The target was a co-chaperone DjlA N-terminal domain-containing protein from Maritimibacter: MFDKLMNSLFGSAPEELPPEDARVALTALLVRIARSDGQYDDVEKDQIRDIVADRYDLSPELAQDLMYQAQELESQAPDTVRFTEAIKDAVPYEDRTSVVAAAWRVVLADGDRADEEDALMRLIAKFLGVSDRDSNIARQKAMG

The starting design was a 73-residue minibinder of three helices: SNEARMIKNYLRGALILLIKIFAGGSRKEFERYLRILQRWLKDLQSIEYDSETKRLVILFVKKLINFVKRKLQ

This is the structural model for those sequences.
């Protein structure tokens, strides 16, 4: 079971995972991201637990069980150095640019400050591994 | 530092909620996202750590809150 989950998260698998396995894999990605800065404490655990409990409509007990499974899966996964590679493997570039485009639509919806919005979008694009050129193309489409 | 890491975690969470918002959902789901975002805004504002990254993440969360509110009208 964990081997199939790891393939779904970081590479191609022959079959799609069941929804519960996908939940564990996505939660493990959040745990990996939280650990990438060197420490993973109770505040970060609570944040992830809140996200997954809300997303999957889980009781506190079930959310804690999901967190436990995800932490176990994450501890077996490759080093933090491969975080950007894991994102690229889990989310195709085309989908990552779609996330950047969605972010532009949100940021431009109320017509607020252009300089701060540009800085925010550079941060988001860098985090998602999307080039400044492709982010700018996405911005033009969001405006039109 | 711990504060800088906390701010980065809120950015990650905000991006996941962005994806969920654009995937669509029921009114109850959007109401839930709004409550989460409002709680995160309060959490972010309570962090005693001044940085451009914090300011930008607060801006992003505020933009998401406004966007979800419009969807709920």
């Amino acid at each position: 079971m964990f081997d199939k989950l790891m393939n779904s998260l970081f590479g191609s698998a022959p079959e799609e995972l069941p929804p519960e396995d996908a939940r564990v894999a996505l939660t493990a990605l959040l745990v990996r991201i939280a650990r990438s800065d060197g420490q993973y404490d109770d505040v970060e655990k609570d944040q992830i637990r809140d996200i997954v409990a809300d997303r999957y409509d889980l009781s506190p007990e079930l959310a804690q069980d999901l967190m436990y499974q995800a932490q176990e899966l994450e501890s077996q996964a490759p080093d933090t150095v491969r975080f950007t590679e894991a994102i690229k493997d889990a989310v195709p570039y085309e989908d990552r640019t779609s996330v950047v485009a969605a972010a532009w639509r949100v940021v431009l919806a109320d017509g607020d400050r252009a300089d701060e919005e540009d800085a925010l979008m550079r941060l988001i694009a860098k985090f998602l591994g999307v080039s400044d050129r492709d982010s700018n193309i996405a911005r033009q489409k969001a405006m039109g | 530092s711990n504060e800088a890491r906390m701010i980065k975690n809120y950015l990650r969470g905000a991006l996941i909620l962005l994806i969920k918002i654009f995937a669509g959902g029921s009114r109850k789901e959007f109401e839930r996202y709004l409550r989460i975002l409002q709680r995160w805004l309060k959490d972010l504002q309570s962090i005693e750590y001044d940085s451009e990254t914090k300011r930008l993440v607060i801006l992003f969360v505020k933009k998401l809150i406004n966007f979800v509110k419009r969807k709920l009208q």

The site combined hydrophobic target residues, including L30, I33, V99, V106, L120, L123, I124 and F127, with acidic ones such as D37, D110, E116 and E117. All structures and binding effects here came from computation rather than measurement. Each step was compared with the best design so far, called the template.

## Step 1: R5K/L59A

Binder R5 lay against target D37 and Q39, and binder L59 against target E116 and L120. The variant scored far below the template. The binder shifted, K5 had no stable partner, and A59 only grazed target E116. Either loss of packing could have contributed.

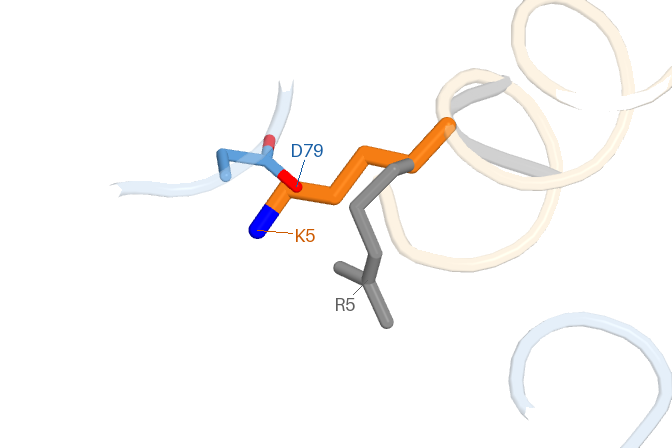
R5K near target D79, with the old side chain gray, the new one orange and target residues blue. Each close-up shows one of several predicted models, with close polar atoms joined by dashes; the text counts only contacts that most of the models share.

## Step 2: L56F/L64F

In binder helix 3, L56 contacted target A119, L120 and L123, while L64 met target V106. The predicted effect was strongly negative. No reliable binding arrangement emerged, perhaps because one or both rings were too bulky for the leucine sites.

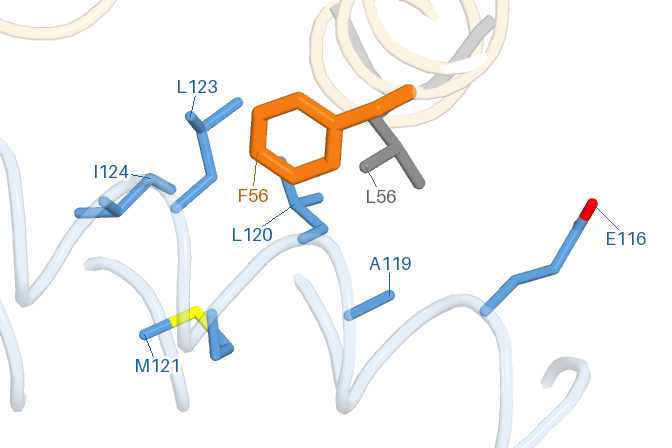
L56F overlaid on the earlier pose, with target A119, L120 and L123.

## Step 3: K20M/K71A

Binder K20 sat against the like-charged target R55, and K71 had no lasting contact. The pair was predicted to be harmless, and the template was retained. In a shifted pose, M20 reached target L30, but binder N9 lost target E44, possibly offsetting any relief from repulsion.

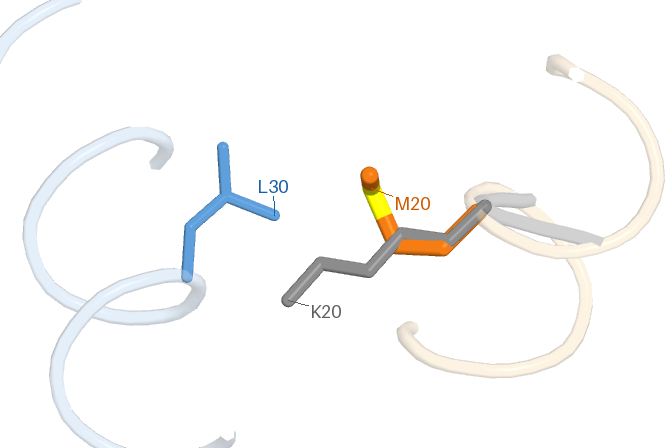
K20M beside target L30.

## Step 4: R12K/I19V

In binder helix 1, R12 touched target F127 and hydrogen-bonded to the target I33 backbone, while I19 met target V99. The variant scored level with the template and was set aside. K12 contacted target F83 and F127, and V19 added target L5 and M6, suggesting an even exchange.

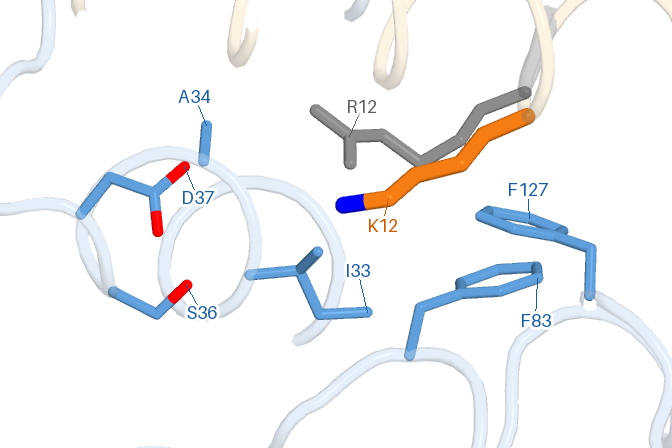
R12K among target I33, F83 and F127.

## Step 5: L18Q/R32I

Binder L18 rested on target A102, A103 and V106, and binder R32 formed a salt bridge with target D54. These replacements were predicted to destabilize the complex severely. The binder could not be placed with confidence, so no contacts were available to separate their effects.

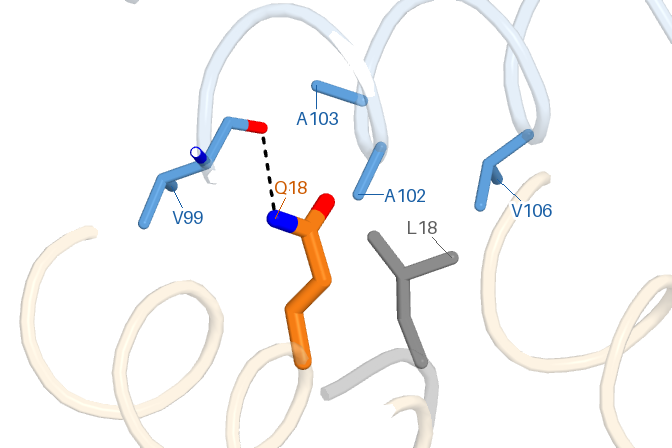
L18Q with target V99, A102, A103 and V106.

## Step 6: K8D/L18H

Binder K8 brushed target D37, while L18 covered target A102, A103 and V106. The pair was predicted to weaken binding. D8 grazed target F127, and H18 hydrogen-bonded to the target backbone at V99 and A103. Those bonds may not have repaid its lost V106 contact and the separation of binder R12 from target I33.

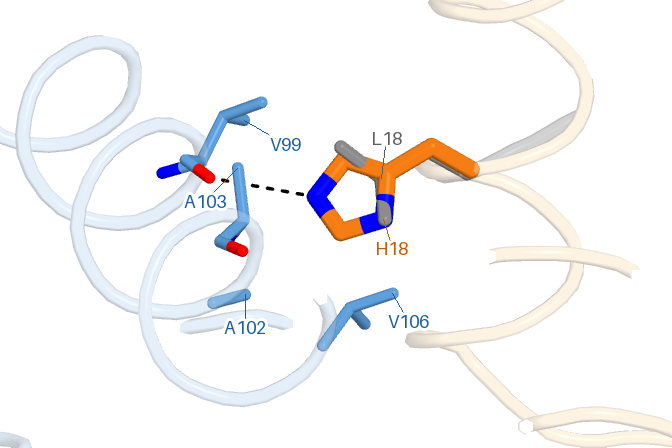
L18H with target V99, A102, A103 and V106.

## Step 7: R12A/W40Y

Binder R12 engaged target I33 and F127, and W40 in helix 2 touched target I51. The variant scored above the template and replaced it. A12 lay against target T80 and F127, whereas Y40 had no steady partner. The binder moved, so smaller side chains may have allowed a better fit, though neither replacement was tested alone.

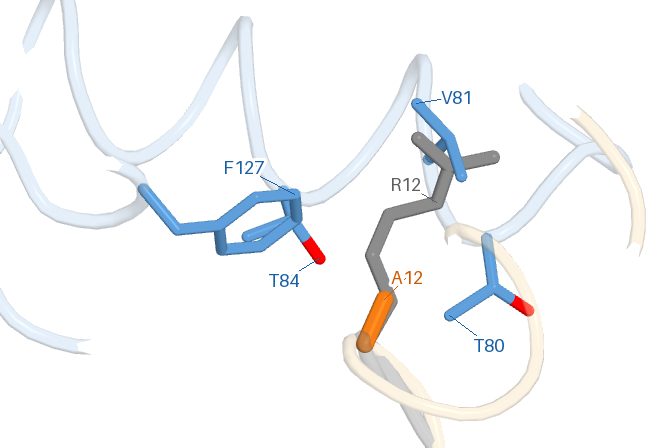
R12A near target T80, V81, T84 and F127.

## Step 8: K20M/R39K

Binder K20 now bonded to the target I33 backbone and paired with target D37, while R39 had no regular contact. The predicted effect was neutral, leaving the template unchanged. M20 met target L30 and K39 skimmed target D37, so hydrophobic packing apparently compensated for lost polar bonds.

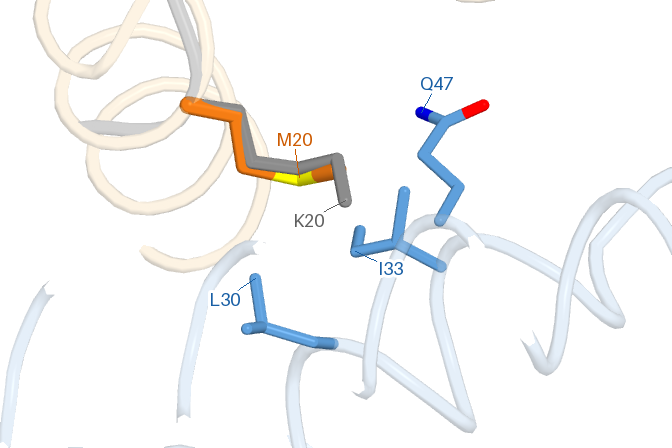
K20M with target L30, I33 and Q47.

## Step 9: K8E/R39K

Binder K8 lightly touched target V81 and F127, and R39 was unengaged. Predicted binding hardly changed, and neither replacement was kept. E8 rested on target T80 and K39 stayed free, consistent with neither having a charged partner in this pose.

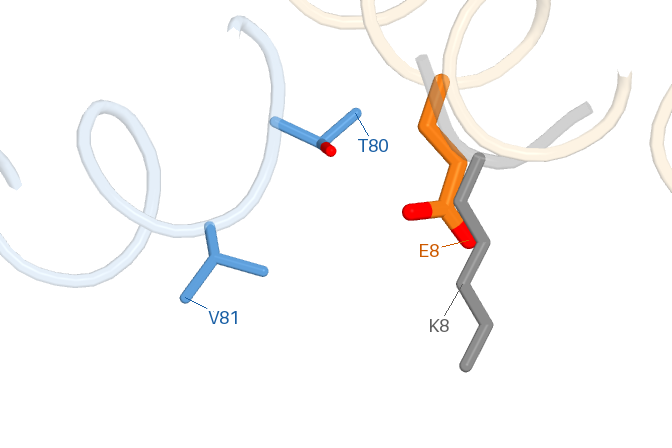
K8E beside target T80 and V81.

## Step 10: A12W/A23S

Binder A12 contacted target T80 and F127, and A23 contacted target L5. The replacements were predicted to be harmless but were not adopted. W12 reached target F83, I87 and F127, while S23 lost contact. Position 12 seemed able to accommodate a large ring.

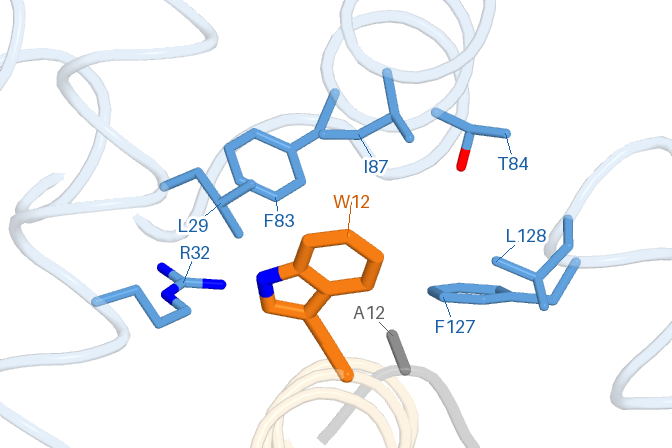
A12W among target F83, I87 and F127.

## Step 11: A12L/K20L

Binder A12 adjoined target T80 and F127, and K20 held target I33 and D37. The variant scored about even with the template, which stayed. L12 kept target F127, and L20 only skimmed target L26 and L30. The contacts did not explain why the losses cost so little.

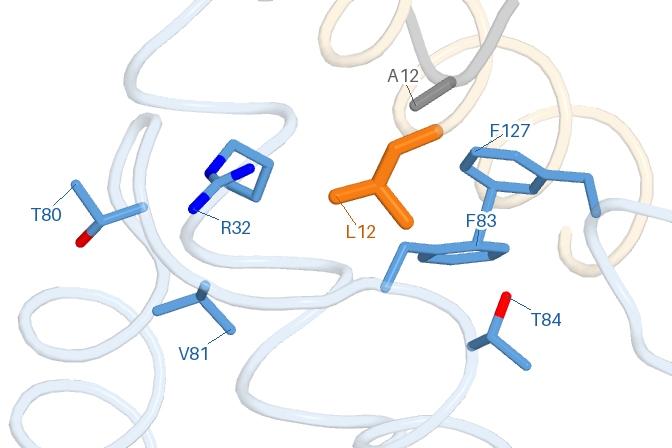
A12L near target T80, F83 and F127.

## Step 12: K20M/K42E

Binder K20 bonded to target I33 and D37, whereas K42 in helix 2 had no stable partner. The predicted effect was positive, and this became the template. M20 lay on target F2, binder I16 gained target I33, and binder E29 bonded to the target M1 backbone. E42 made no steady contact, but since K20M had been neutral alongside R39K, the charge reversal may have helped indirectly.

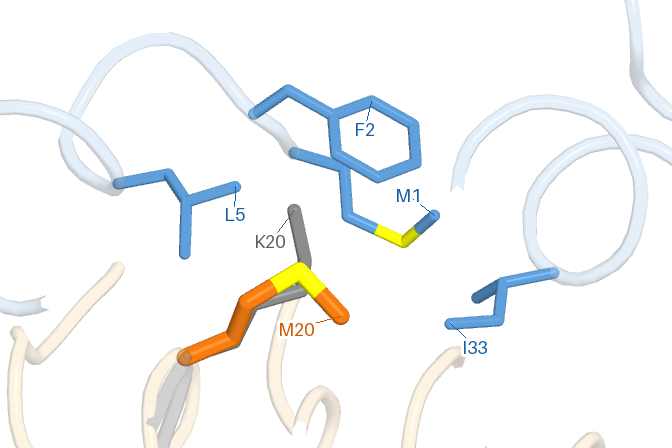
K20M with target M1, F2, L5 and I33.

## Step 13: Y10T/I36A

Binder Y10 grazed target R32, and I36 pressed against target S36 and D37. This pair was predicted to be harmful. T10 lost contact, A36 barely reached target I33, and binder M20 moved from target F2 to L30. The shorter side chains probably removed useful packing.

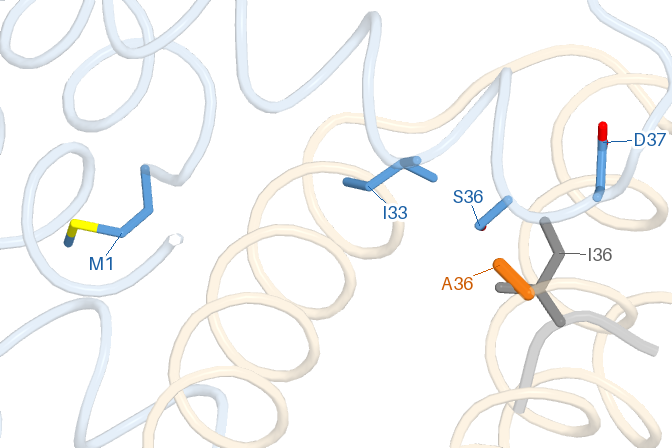
I36A near target I33, S36 and D37.

## Step 14: L18V/L56S

Binder L18 touched target A102, A103 and V106, and L56 touched target A119, L120 and L123. Binding was predicted to weaken greatly. The pose changed, with V18 keeping only target A102 and S56 only target L120. A small polar serine plausibly covered that hydrophobic patch poorly, although its effect was not isolated.

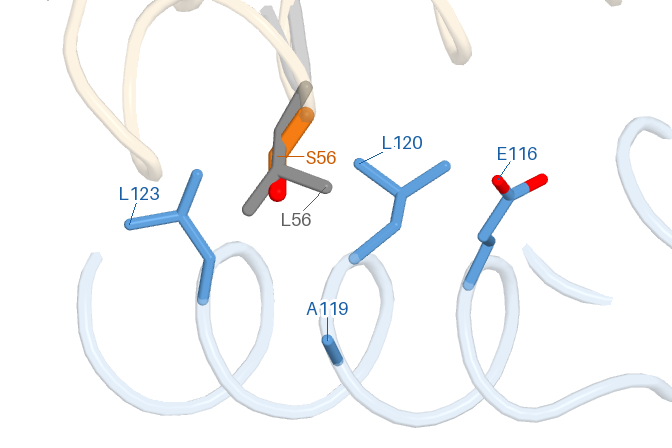
L56S with target A119, L120 and L123.

## Step 15: N9F/F67E

Binder N9 bonded to the target V81 backbone and touched target F83, while F67 covered target V106 and A109. The variant scored below the template. The binder shifted, placing F9 on target A34, E44 and Q47, and E67 kept only target V106. Losing a hydrogen bond or putting a charge on nonpolar surface could each account for this.

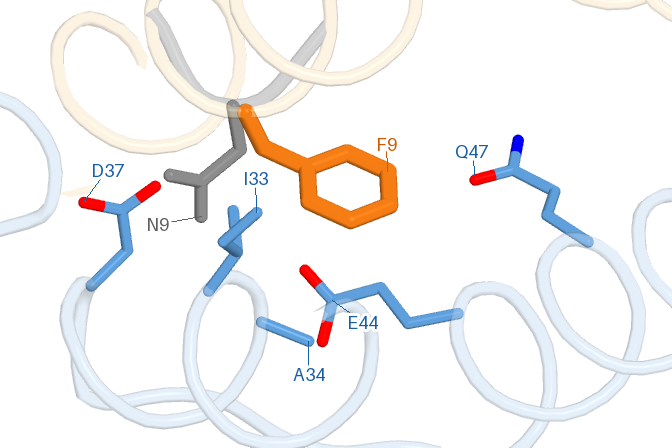
N9F among target A34, E44 and Q47.

## Step 16: M20Y/R39K

Binder M20 contacted target F2, and R39 now bonded to the target S36 backbone. The replacements were predicted to destabilize the complex. Y20 engaged target L26, L30, R55 and Y56, while K39 lost contact. The accompanying shift parted binder I16 from target I33 and binder E29 from target M1, perhaps outweighing the gains.

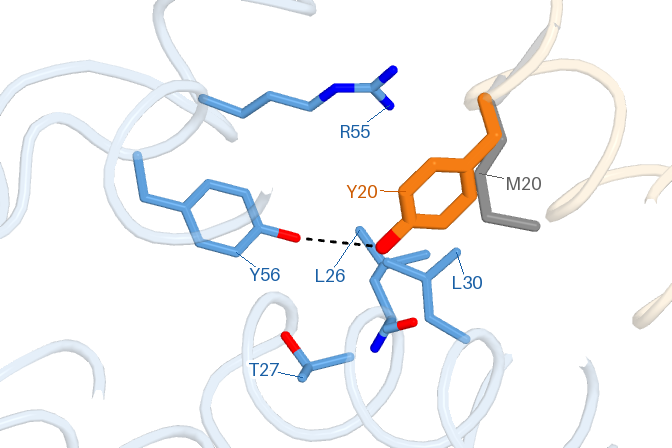
M20Y with target L26, L30, R55 and Y56.

## Step 17: K8E/L18S

Binder K8 brushed target T84 and F127, and L18 lay on target A102, A103 and V106. The pair was predicted to strengthen binding and was carried forward. E8 formed a salt bridge with target R82 and touched target F127, while S18 only grazed target A102. The charge pair may have helped, with serine leaving helix 1 room to settle, although K8E had brought no gain with R39K on an earlier template.

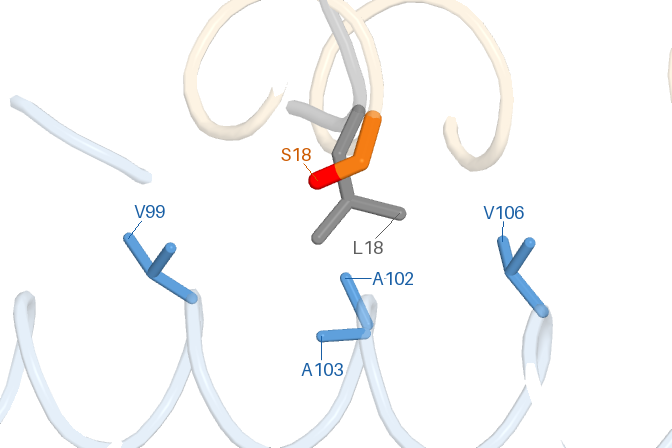
L18S with target V99, A102, A103 and V106.

## Step 18: L64V/R70Y

Binder L64 met target V106, and R70 met target D110. The predicted effect was negligible, so the template stood. V64 still reached target V106 and Y70 had no steady partner, suggesting that the arginine contact was dispensable.

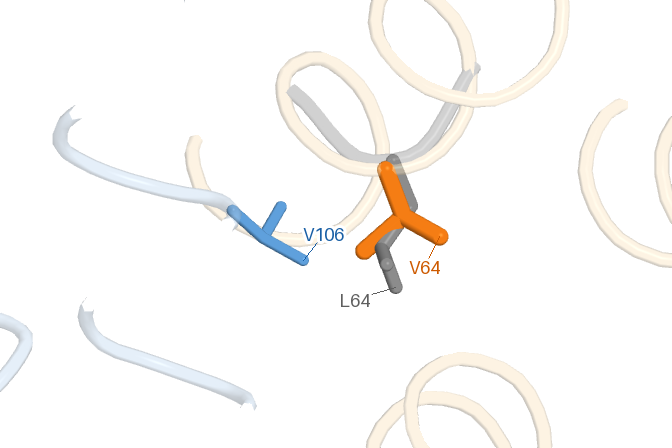
L64V beside target V106.

## Final design

The best design, from step 17, carried K8E/R12A/L18S/K20M/W40Y/K42E and scored far above the start, with a confidently predicted interface: SNEARMIENYLAGALILSIMIFAGGSRKEFERYLRILQRYLEDLQSIEYDSETKRLVILFVKKLINFVKRKLQ

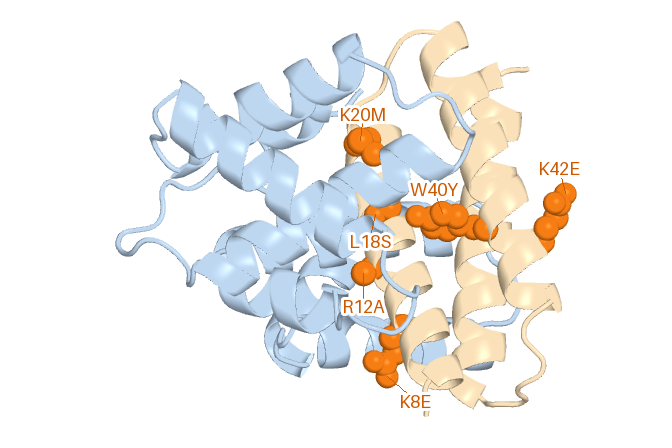
The final complex, with the target pale blue, the binder pale orange and side chains that differ from the start as orange spheres.

The predictions favored a hydrophobic face built from binder helices 1 and 3. Binder L11, L15, I16 and I19 covered target residues including L5, L9, I33, V99, I124 and F127, and M20 met the target's N-terminus. Binder L56, L59, F60, L64 and F67 covered the patch around target V106, L120 and L123.

Around this core, the favored side chains were polar and matched to their partners. Binder E8 paired with target R82, and binder N9 and R39 bonded to the target backbone. Binder R32 and R35 offered positive charge to target D37, as binder R55 and K63 did to the target's D110, E116 and E117 cluster.

Binder position 12 tolerated a range of sizes, and position 64 accepted valine. Position 18 did not require a hydrophobic residue, though of its replacements only serine appeared in an improved design. The predictions disfavored variants that shortened binder I36, L56 or L59, put phenylalanine at both 56 and 64, or carried L18Q/R32I, N9F/F67E or M20Y/R39K. Because every step paired two replacements, preferences at single positions remained inferences.